Client: The target is the gamma subunit of the toluene-4-monooxygenase hydroxylase from Ectopseudomonas mendocina.

Target sequence: SAFPVHAAFEKDFLVQLVVVDLNDSMDQVAEKVAYHCVNRRVAPREGVMRVRKHRSTELFPRDMTIAESGLNPTEVIDVVFEE

Starting minibinder: SSRKEAEKLIKKLVKEAGKIISKKFSKEEAKEIEEAFEIQLIVTALATGDLEALKEAYEQFKDFLERNPKEEIKENIKEAKEKNKETLDFFLNQ

Predicted structure:
């Protein structure tokens, strides 16, 4: 089921409307967002990508689905690299 | 109000970006890129409501301009314009 989010990817200057799926894990969400950013405005790098509500101090578990997250459609998420 | 604060900040950041853009691009190209960046900051403000996100976008844009060749910059600006059109259409239809 289609689920729109506004995504801010680490080191990107765009905030983009990205359509993900209710059944996507946060890992899958991060990959879908990264597709629109990496090798465009952001250089590829190694590392684990994590998802959070915009500015949240807590990262969603990697295997948590959008449906499980409590996110509402059109909310802002950050995709960041874990150290 | 926070809306007026965002508008003031956007104008400031576009002016600062313009100084950097004009170093690399012709007058005509620079104007197009500046306009695209202004729209990007408006989208960021509408989506996030977050003034710090505007400042972060400026810093990332500045870094992007400094580290990339002109043709890559132009290609990515074209793509950004298309993406921002989608997002603005979303907000205008709400």
């Amino acid at each position: 089921s289609a689920f729109p989010v506004h995504a801010a990817f680490e080191k990107d200057f765009l905030v983009q409307l990205v359509v993900v799926d209710l059944n996507d894990s946060m890992d899958q969400v991060a990959e879908k967002v990264a597709y629109h950013c990496v090798n465009r405005r952001v250089a590829p790098r190694e590392g684990v990508m994590r998802v959070r509500k915009h500015r949240s101090t807590e990262l969603f578990p990697r295997d948590m689905t959008i449906a499980e997250s409590g996110l509402n459609p059109t909310e802002v998420i950050d995709v960041v690299f874990e150290e | 109000s926070s809306r007026k604060e965002a508008e003031k900040l956007i104008k400031k950041l576009v002016k600062e970006a313009g100084k950097i853009i004009s170093k690399k691009f012709s007058k005509e190209e620079a104007k197009e890129i500046e306009e695209a960046f202004e729209i990007q900051l408006i989208v960021t403000a509408l989506a996030t409501g977050d003034l710090e996100a505007l400042k972060e976008a400026y810093e990332q844009f500045k870094d992007f301009l400094e580290r990339n060749p002109k043709e890559e910059i132009k290609e990515n600006i074209k793509e950004a314009k298309e993406k921002n059109k989608e997002t603005l259409d979303f907000f205008l239809n709400q």

Consultant: None of these binders has been made or tested, so all structures and binding effects are predictions.

Client: What does the first step, Asp50Asn/Gln60Asn/Asn76Ile in the binder, do?

Consultant: The predicted effect is strongly negative, so the starting design stays. In helix 4, Ile76 still lies against target Arg40 and Arg41, but cannot make asparagine's hydrogen bond to the Arg40 backbone. Loop residue 50 trades its salt bridge with target Arg55 for a hydrogen bond, and binder Glu56 loses its bridge to that arginine too. In helix 3, Asn60 gains a hydrogen bond to the target's Asp12 backbone. The losses probably outweigh that gain, though no single mutation can be blamed.

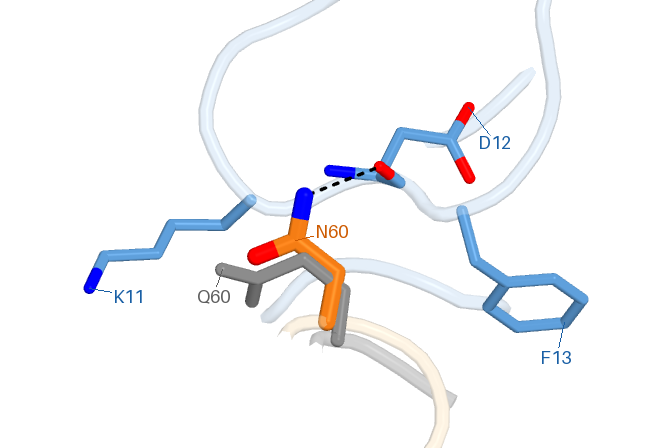
Gln60Asn beside target Lys11, Asp12 and Phe13, with the old side chain gray, the new one orange and target residues blue. Throughout, dashed lines are the polar contacts of just the one model drawn; some don't hold up in repeat predictions, and the text doesn't count them.

Client: What about Ala53Asp/Ala57Lys/Gln60Asn, all in helix 3?

Consultant: This is predicted to be advantageous and becomes the best design so far. Where Ala53 hardly reaches target Arg55, Asp53 forms a salt bridge with it and a hydrogen bond to target His54, which binder Asp50 gives up. Lys57 and Asn60 keep their positions' contact with target Phe13, and each adds a hydrogen bond to the neighboring Asp12 backbone. These polar links plausibly explain the gain, but the credit belongs to the set.

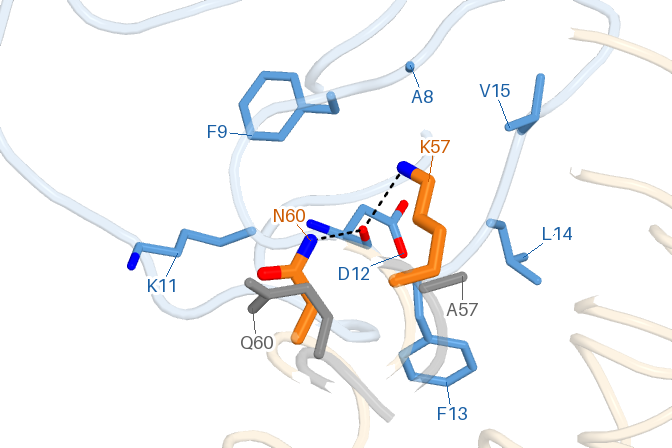
Gln60Asn and Ala57Lys with the target stretch from Lys11 to Val15.

Client: And Ala80Tyr, in helix 4 of that design?

Consultant: It is predicted to be damaging and is dropped. Alanine rests on target Leu14. Tyrosine also reaches target Phe13, but binder Asn76 loses contact with target Arg41, suggesting that the large ring crowds its neighbors.

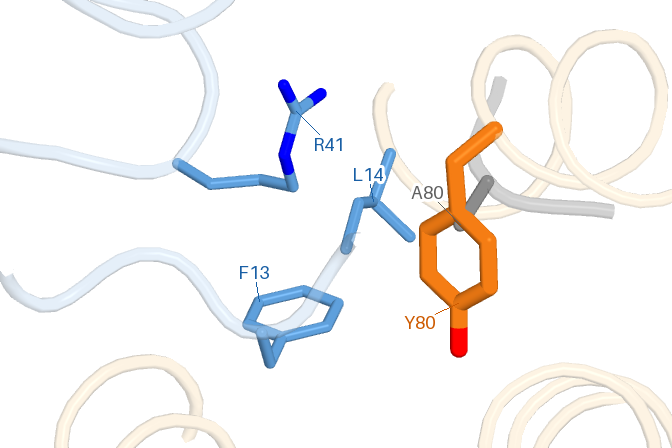
Ala80Tyr with target Phe13, Leu14 and Arg41.

Client: How does Asn60Asp fare?

Consultant: The predicted effect is negative, so Asn60 stays. Aspartate sits against the same target residues, Lys11 through Phe13, but the hydrogen bond to the Asp12 backbone disappears. It has asparagine's shape without the donor group, and its charge may also be unwelcome beside an acidic residue.

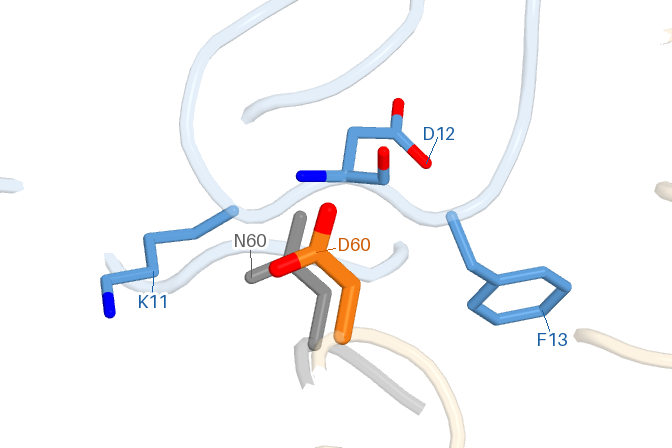
Asn60Asp with target Lys11, Asp12 and Phe13.

Client: What comes of Thr44Leu/Glu52Asp/Phe61Tyr?

Consultant: The trio is predicted to be tolerated, with no real gain, and is not kept. In helix 2, Leu44 settles against target Val15, which threonine only grazes in the best design so far. In helix 3, residue 52 stays at the fringe of target Arg55, and Tyr61 meets target Phe13 as phenylalanine does. Those two swaps preserve an acid and a ring, although small opposing effects could be hidden.

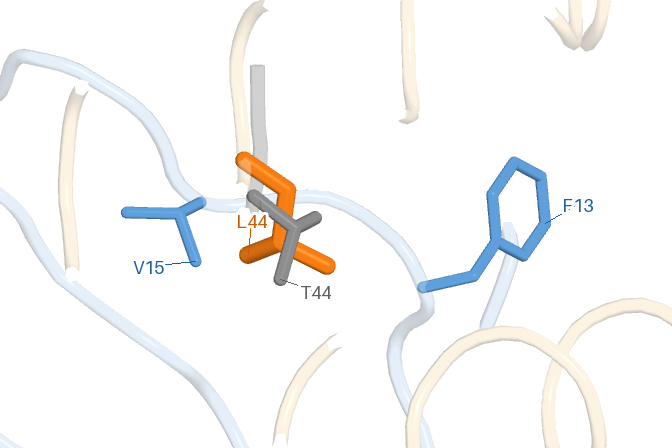
Thr44Leu with target Phe13 and Val15.

Client: And Phe64Asp, farther along helix 3?

Consultant: That mutation is predicted to be damaging, and Phe64 remains. The ring spans target Phe13 and Arg41, whereas aspartate reaches only Phe13. Binder Asn76 also loses its hold on target Arg40, including the backbone hydrogen bond. An acid near arginines might look attractive, but a broad aromatic face seems more useful here.

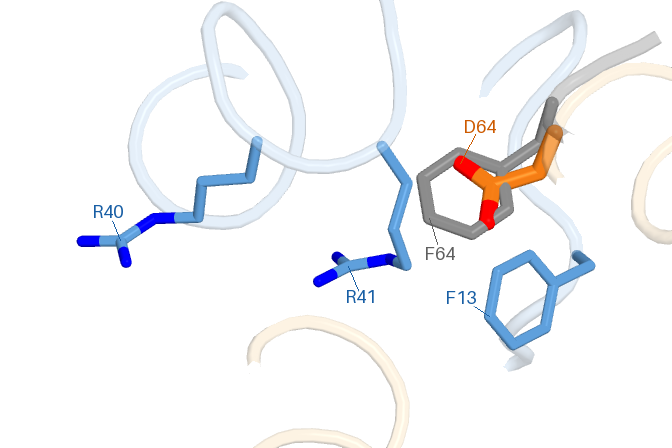
Phe64Asp with target Phe13, Arg40 and Arg41.

Client: What does Lys83Val do in helix 4?

Consultant: The predicted effect is neutral, and lysine stays. Both side chains lean on target Leu14 and Gln16, so valine can apparently stand in for lysine's hydrocarbon stem.

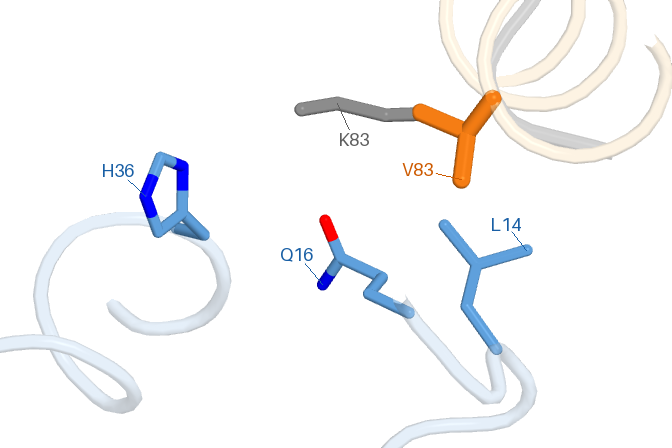
Lys83Val with target Leu14, Gln16 and His36.

Client: And Lys83Leu?

Consultant: It too is predicted to be tolerated, without being adopted. Leucine only brushes target Leu14 and Gln16, while binder Lys57 gains a hydrogen bond to the Leu14 backbone. Either that compensates, or close packing at position 83 matters little.

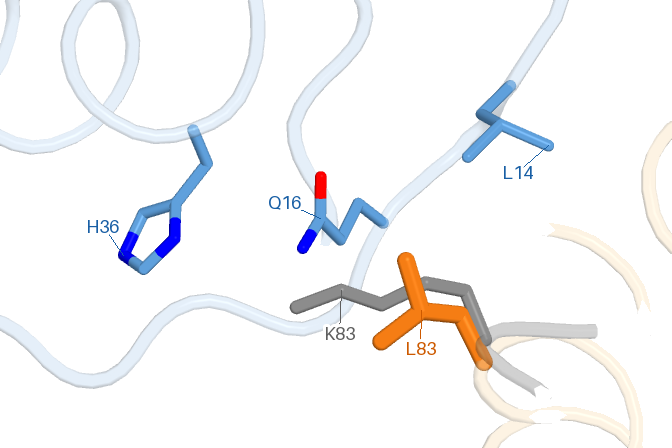
Lys83Leu with target Leu14, Gln16 and His36.

Client: How about Phe61Lys in helix 3?

Consultant: Here the predicted effect is negative, so Phe61 is retained. Both residues touch target Phe13, and the contacts alone don't explain the result. A ring may simply suit that nonpolar neighbor better than a flexible, charged chain.

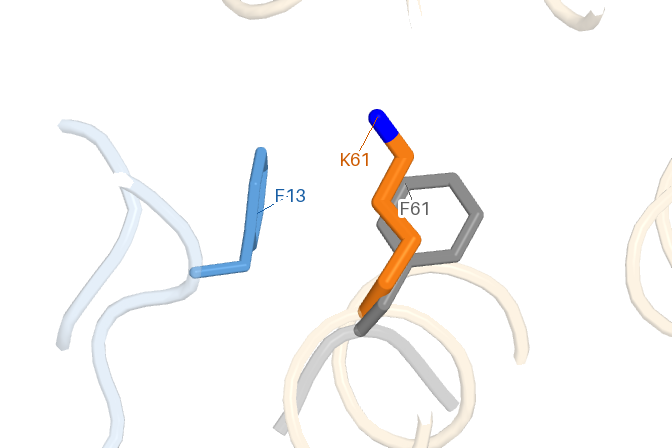
Phe61Lys with target Phe13.

Client: What happens with the loop mutation Asp50Asn alone?

Consultant: The predicted effect is slightly positive, making this the best design so far. By now Asp50 has no stable contact with the target, and Asn50 just skims target Arg55. Removing a negative charge near binder Asp53 might help, but the contacts offer no clear reason.

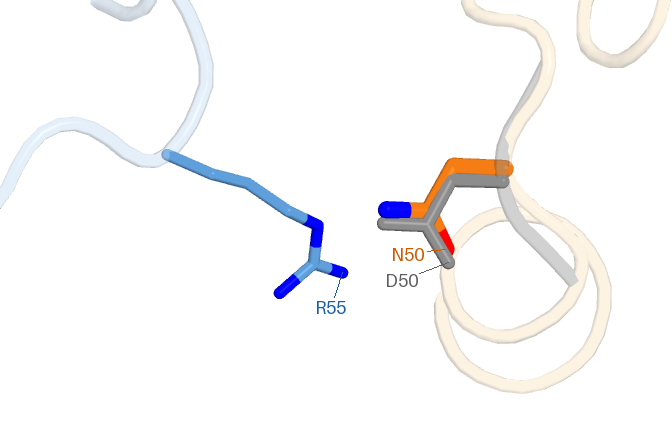
Asp50Asn with target Arg55.

Client: With that carried forward, what does Asn60Glu do?

Consultant: It is predicted to be damaging and is set aside. Glutamate still covers target Lys11 through Phe13 but cannot donate a hydrogen bond to the Asp12 backbone, the likely cost. Binder Lys83 also lets go of target Gln16, and extra packing elsewhere does not make up the difference.

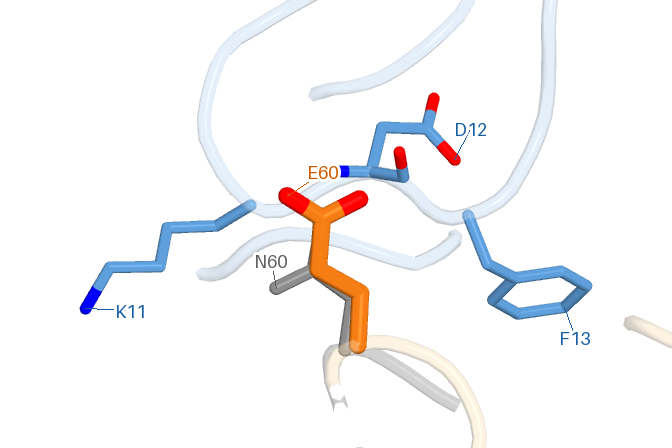
Asn60Glu with target Lys11, Asp12 and Phe13.

Client: And the step Asn60Tyr/Phe61Met/Lys83His?

Consultant: Its predicted effect is negative, so none of these is kept. Tyr60 loses the bond to the target's Asp12 backbone, Met61 meets target Phe13 without a ring, and His83 keeps a hydrogen bond to target Gln16 but lacks lysine's bond to target His36. The loss at position 60 fits the earlier pattern, though its share cannot be separated.

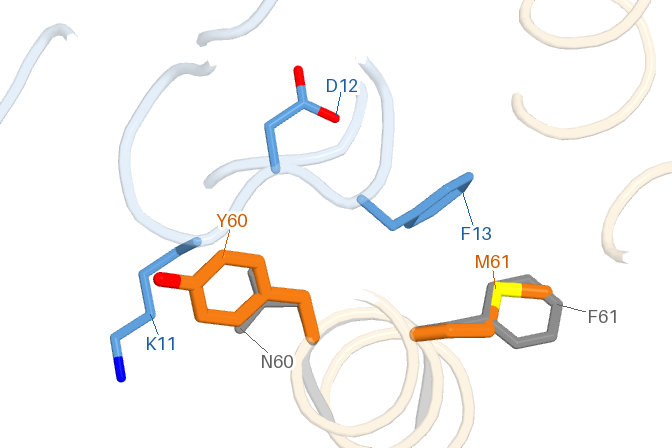
Asn60Tyr and Phe61Met with target Lys11, Asp12 and Phe13.

Client: How does Asn60Asp fare now that the binder has Asn50?

Consultant: Again it is predicted to be damaging, and Asn60 stays. The bond to the target's Asp12 backbone goes, as does the one from binder Lys83 to target Gln16. Even a new salt bridge from binder Asp63 to target Lys11 does not compensate, which strengthens the case for a well-placed donor at position 60.

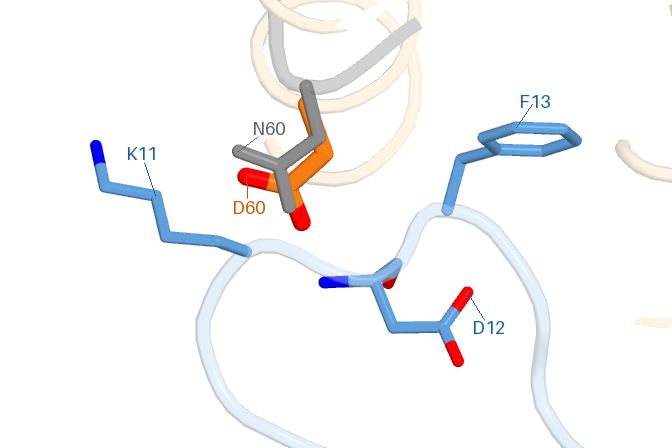
Asn60Asp beside target Lys11, Asp12 and Phe13.

Client: What about Phe91Ile, near the end of helix 4?

Consultant: The predicted effect is positive, giving a new best design so far. Isoleucine rests on target His6 as phenylalanine does, and binder Phe90 gains contact with target Leu17, although binder Lys83 parts from target Gln16. The smaller side chain may let the adjacent ring settle more closely.

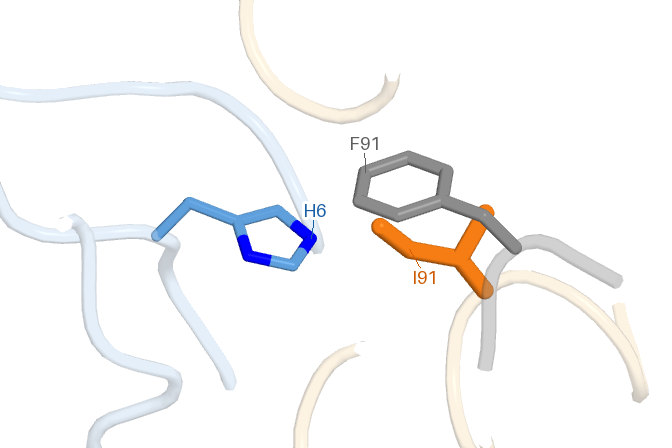
Phe91Ile with target His6.

Client: And Thr87Ile, one helical turn earlier?

Consultant: This is predicted to be damaging, so threonine remains. Its hydroxyl bonds to the target's Leu17 backbone. Isoleucine replaces that bond with packing against target His6, Gln16 and Leu17, and the salt bridge from binder Glu56 to target Arg55 also goes. Wider nonpolar contact seems a poor exchange for satisfying a strand's backbone.

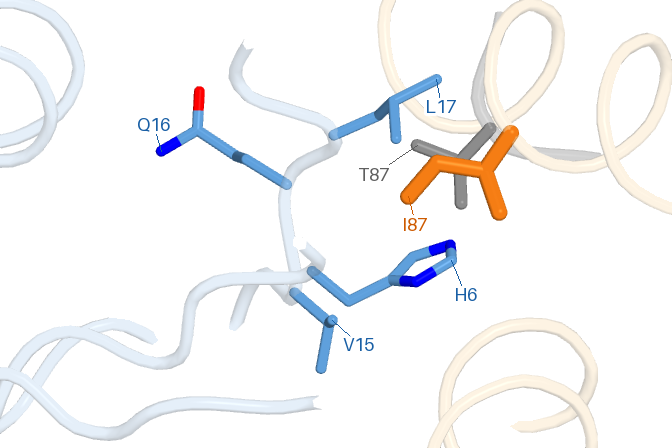
Thr87Ile with target His6, Val15, Gln16 and Leu17.

Client: What does Lys57Ala do in helix 3?

Consultant: The reversal is predicted to be tolerated, and the best design so far is unchanged. Alanine loses the bond to the target's Asp12 backbone and scarcely meets target Phe13, while new contacts include a bond from binder Lys83 to the target's Leu17 backbone. Lys57 thus looks dispensable here, hinting that Asp53, Asn60 or both supply most of the second step's gain.

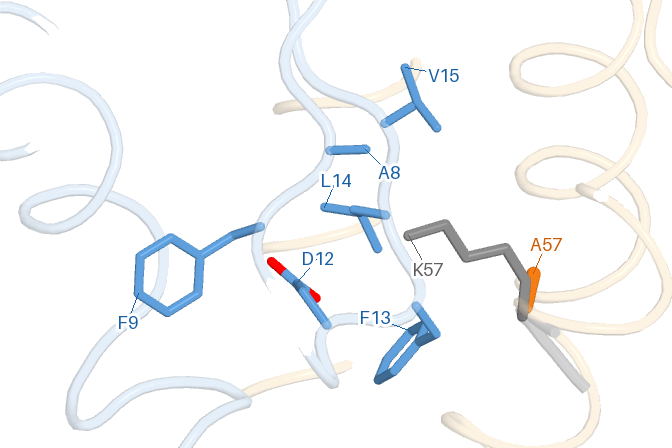
Lys57Ala with target Asp12, Phe13, Leu14 and Val15.

Client: Which design is best overall?

Consultant: The one carrying Asp50Asn/Ala53Asp/Ala57Lys/Gln60Asn/Phe91Ile. Against the start, the predicted effect is strongly positive, and the interface is modelled with confidence.

Its sequence: SSRKEAEKLIKKLVKEAGKIISKKFSKEEAKEIEEAFEIQLIVTALATGNLEDLKEKYENFKDFLERNPKEEIKENIKEAKEKNKETLDFILNQ

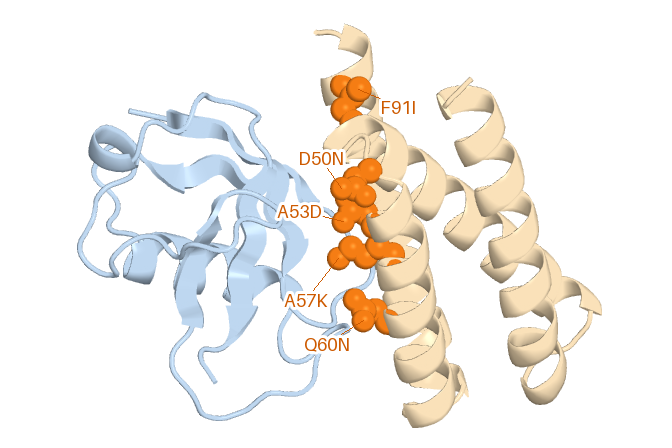
The final complex, with the target pale blue, the binder pale orange and side chains that differ from the start as orange spheres.

Client: So what does this target want from a binder?

Consultant: The predictions favor surrounding the target's Phe13 and Leu14 loop with aromatic rings at binder positions 61 and 64 and a small residue at 80. They also favor short, neutral polar side chains that bond to the target backbone: Asn60 to Asp12, Thr87 to Leu17 and probably Asn76 to Arg40, though Asn76 is never changed alone. Binder Gln40 makes a similar bond to target Phe13 but is never varied.

Acids at binder positions 53 and 56 pair with target Arg55, and isoleucine is preferred over phenylalanine at 91, while 57 and 83 are forgiving. The predictions argue against acids at 60 or 64, lysine at 61, bulk at 80, and trading the backbone bond at 87 for more nonpolar surface.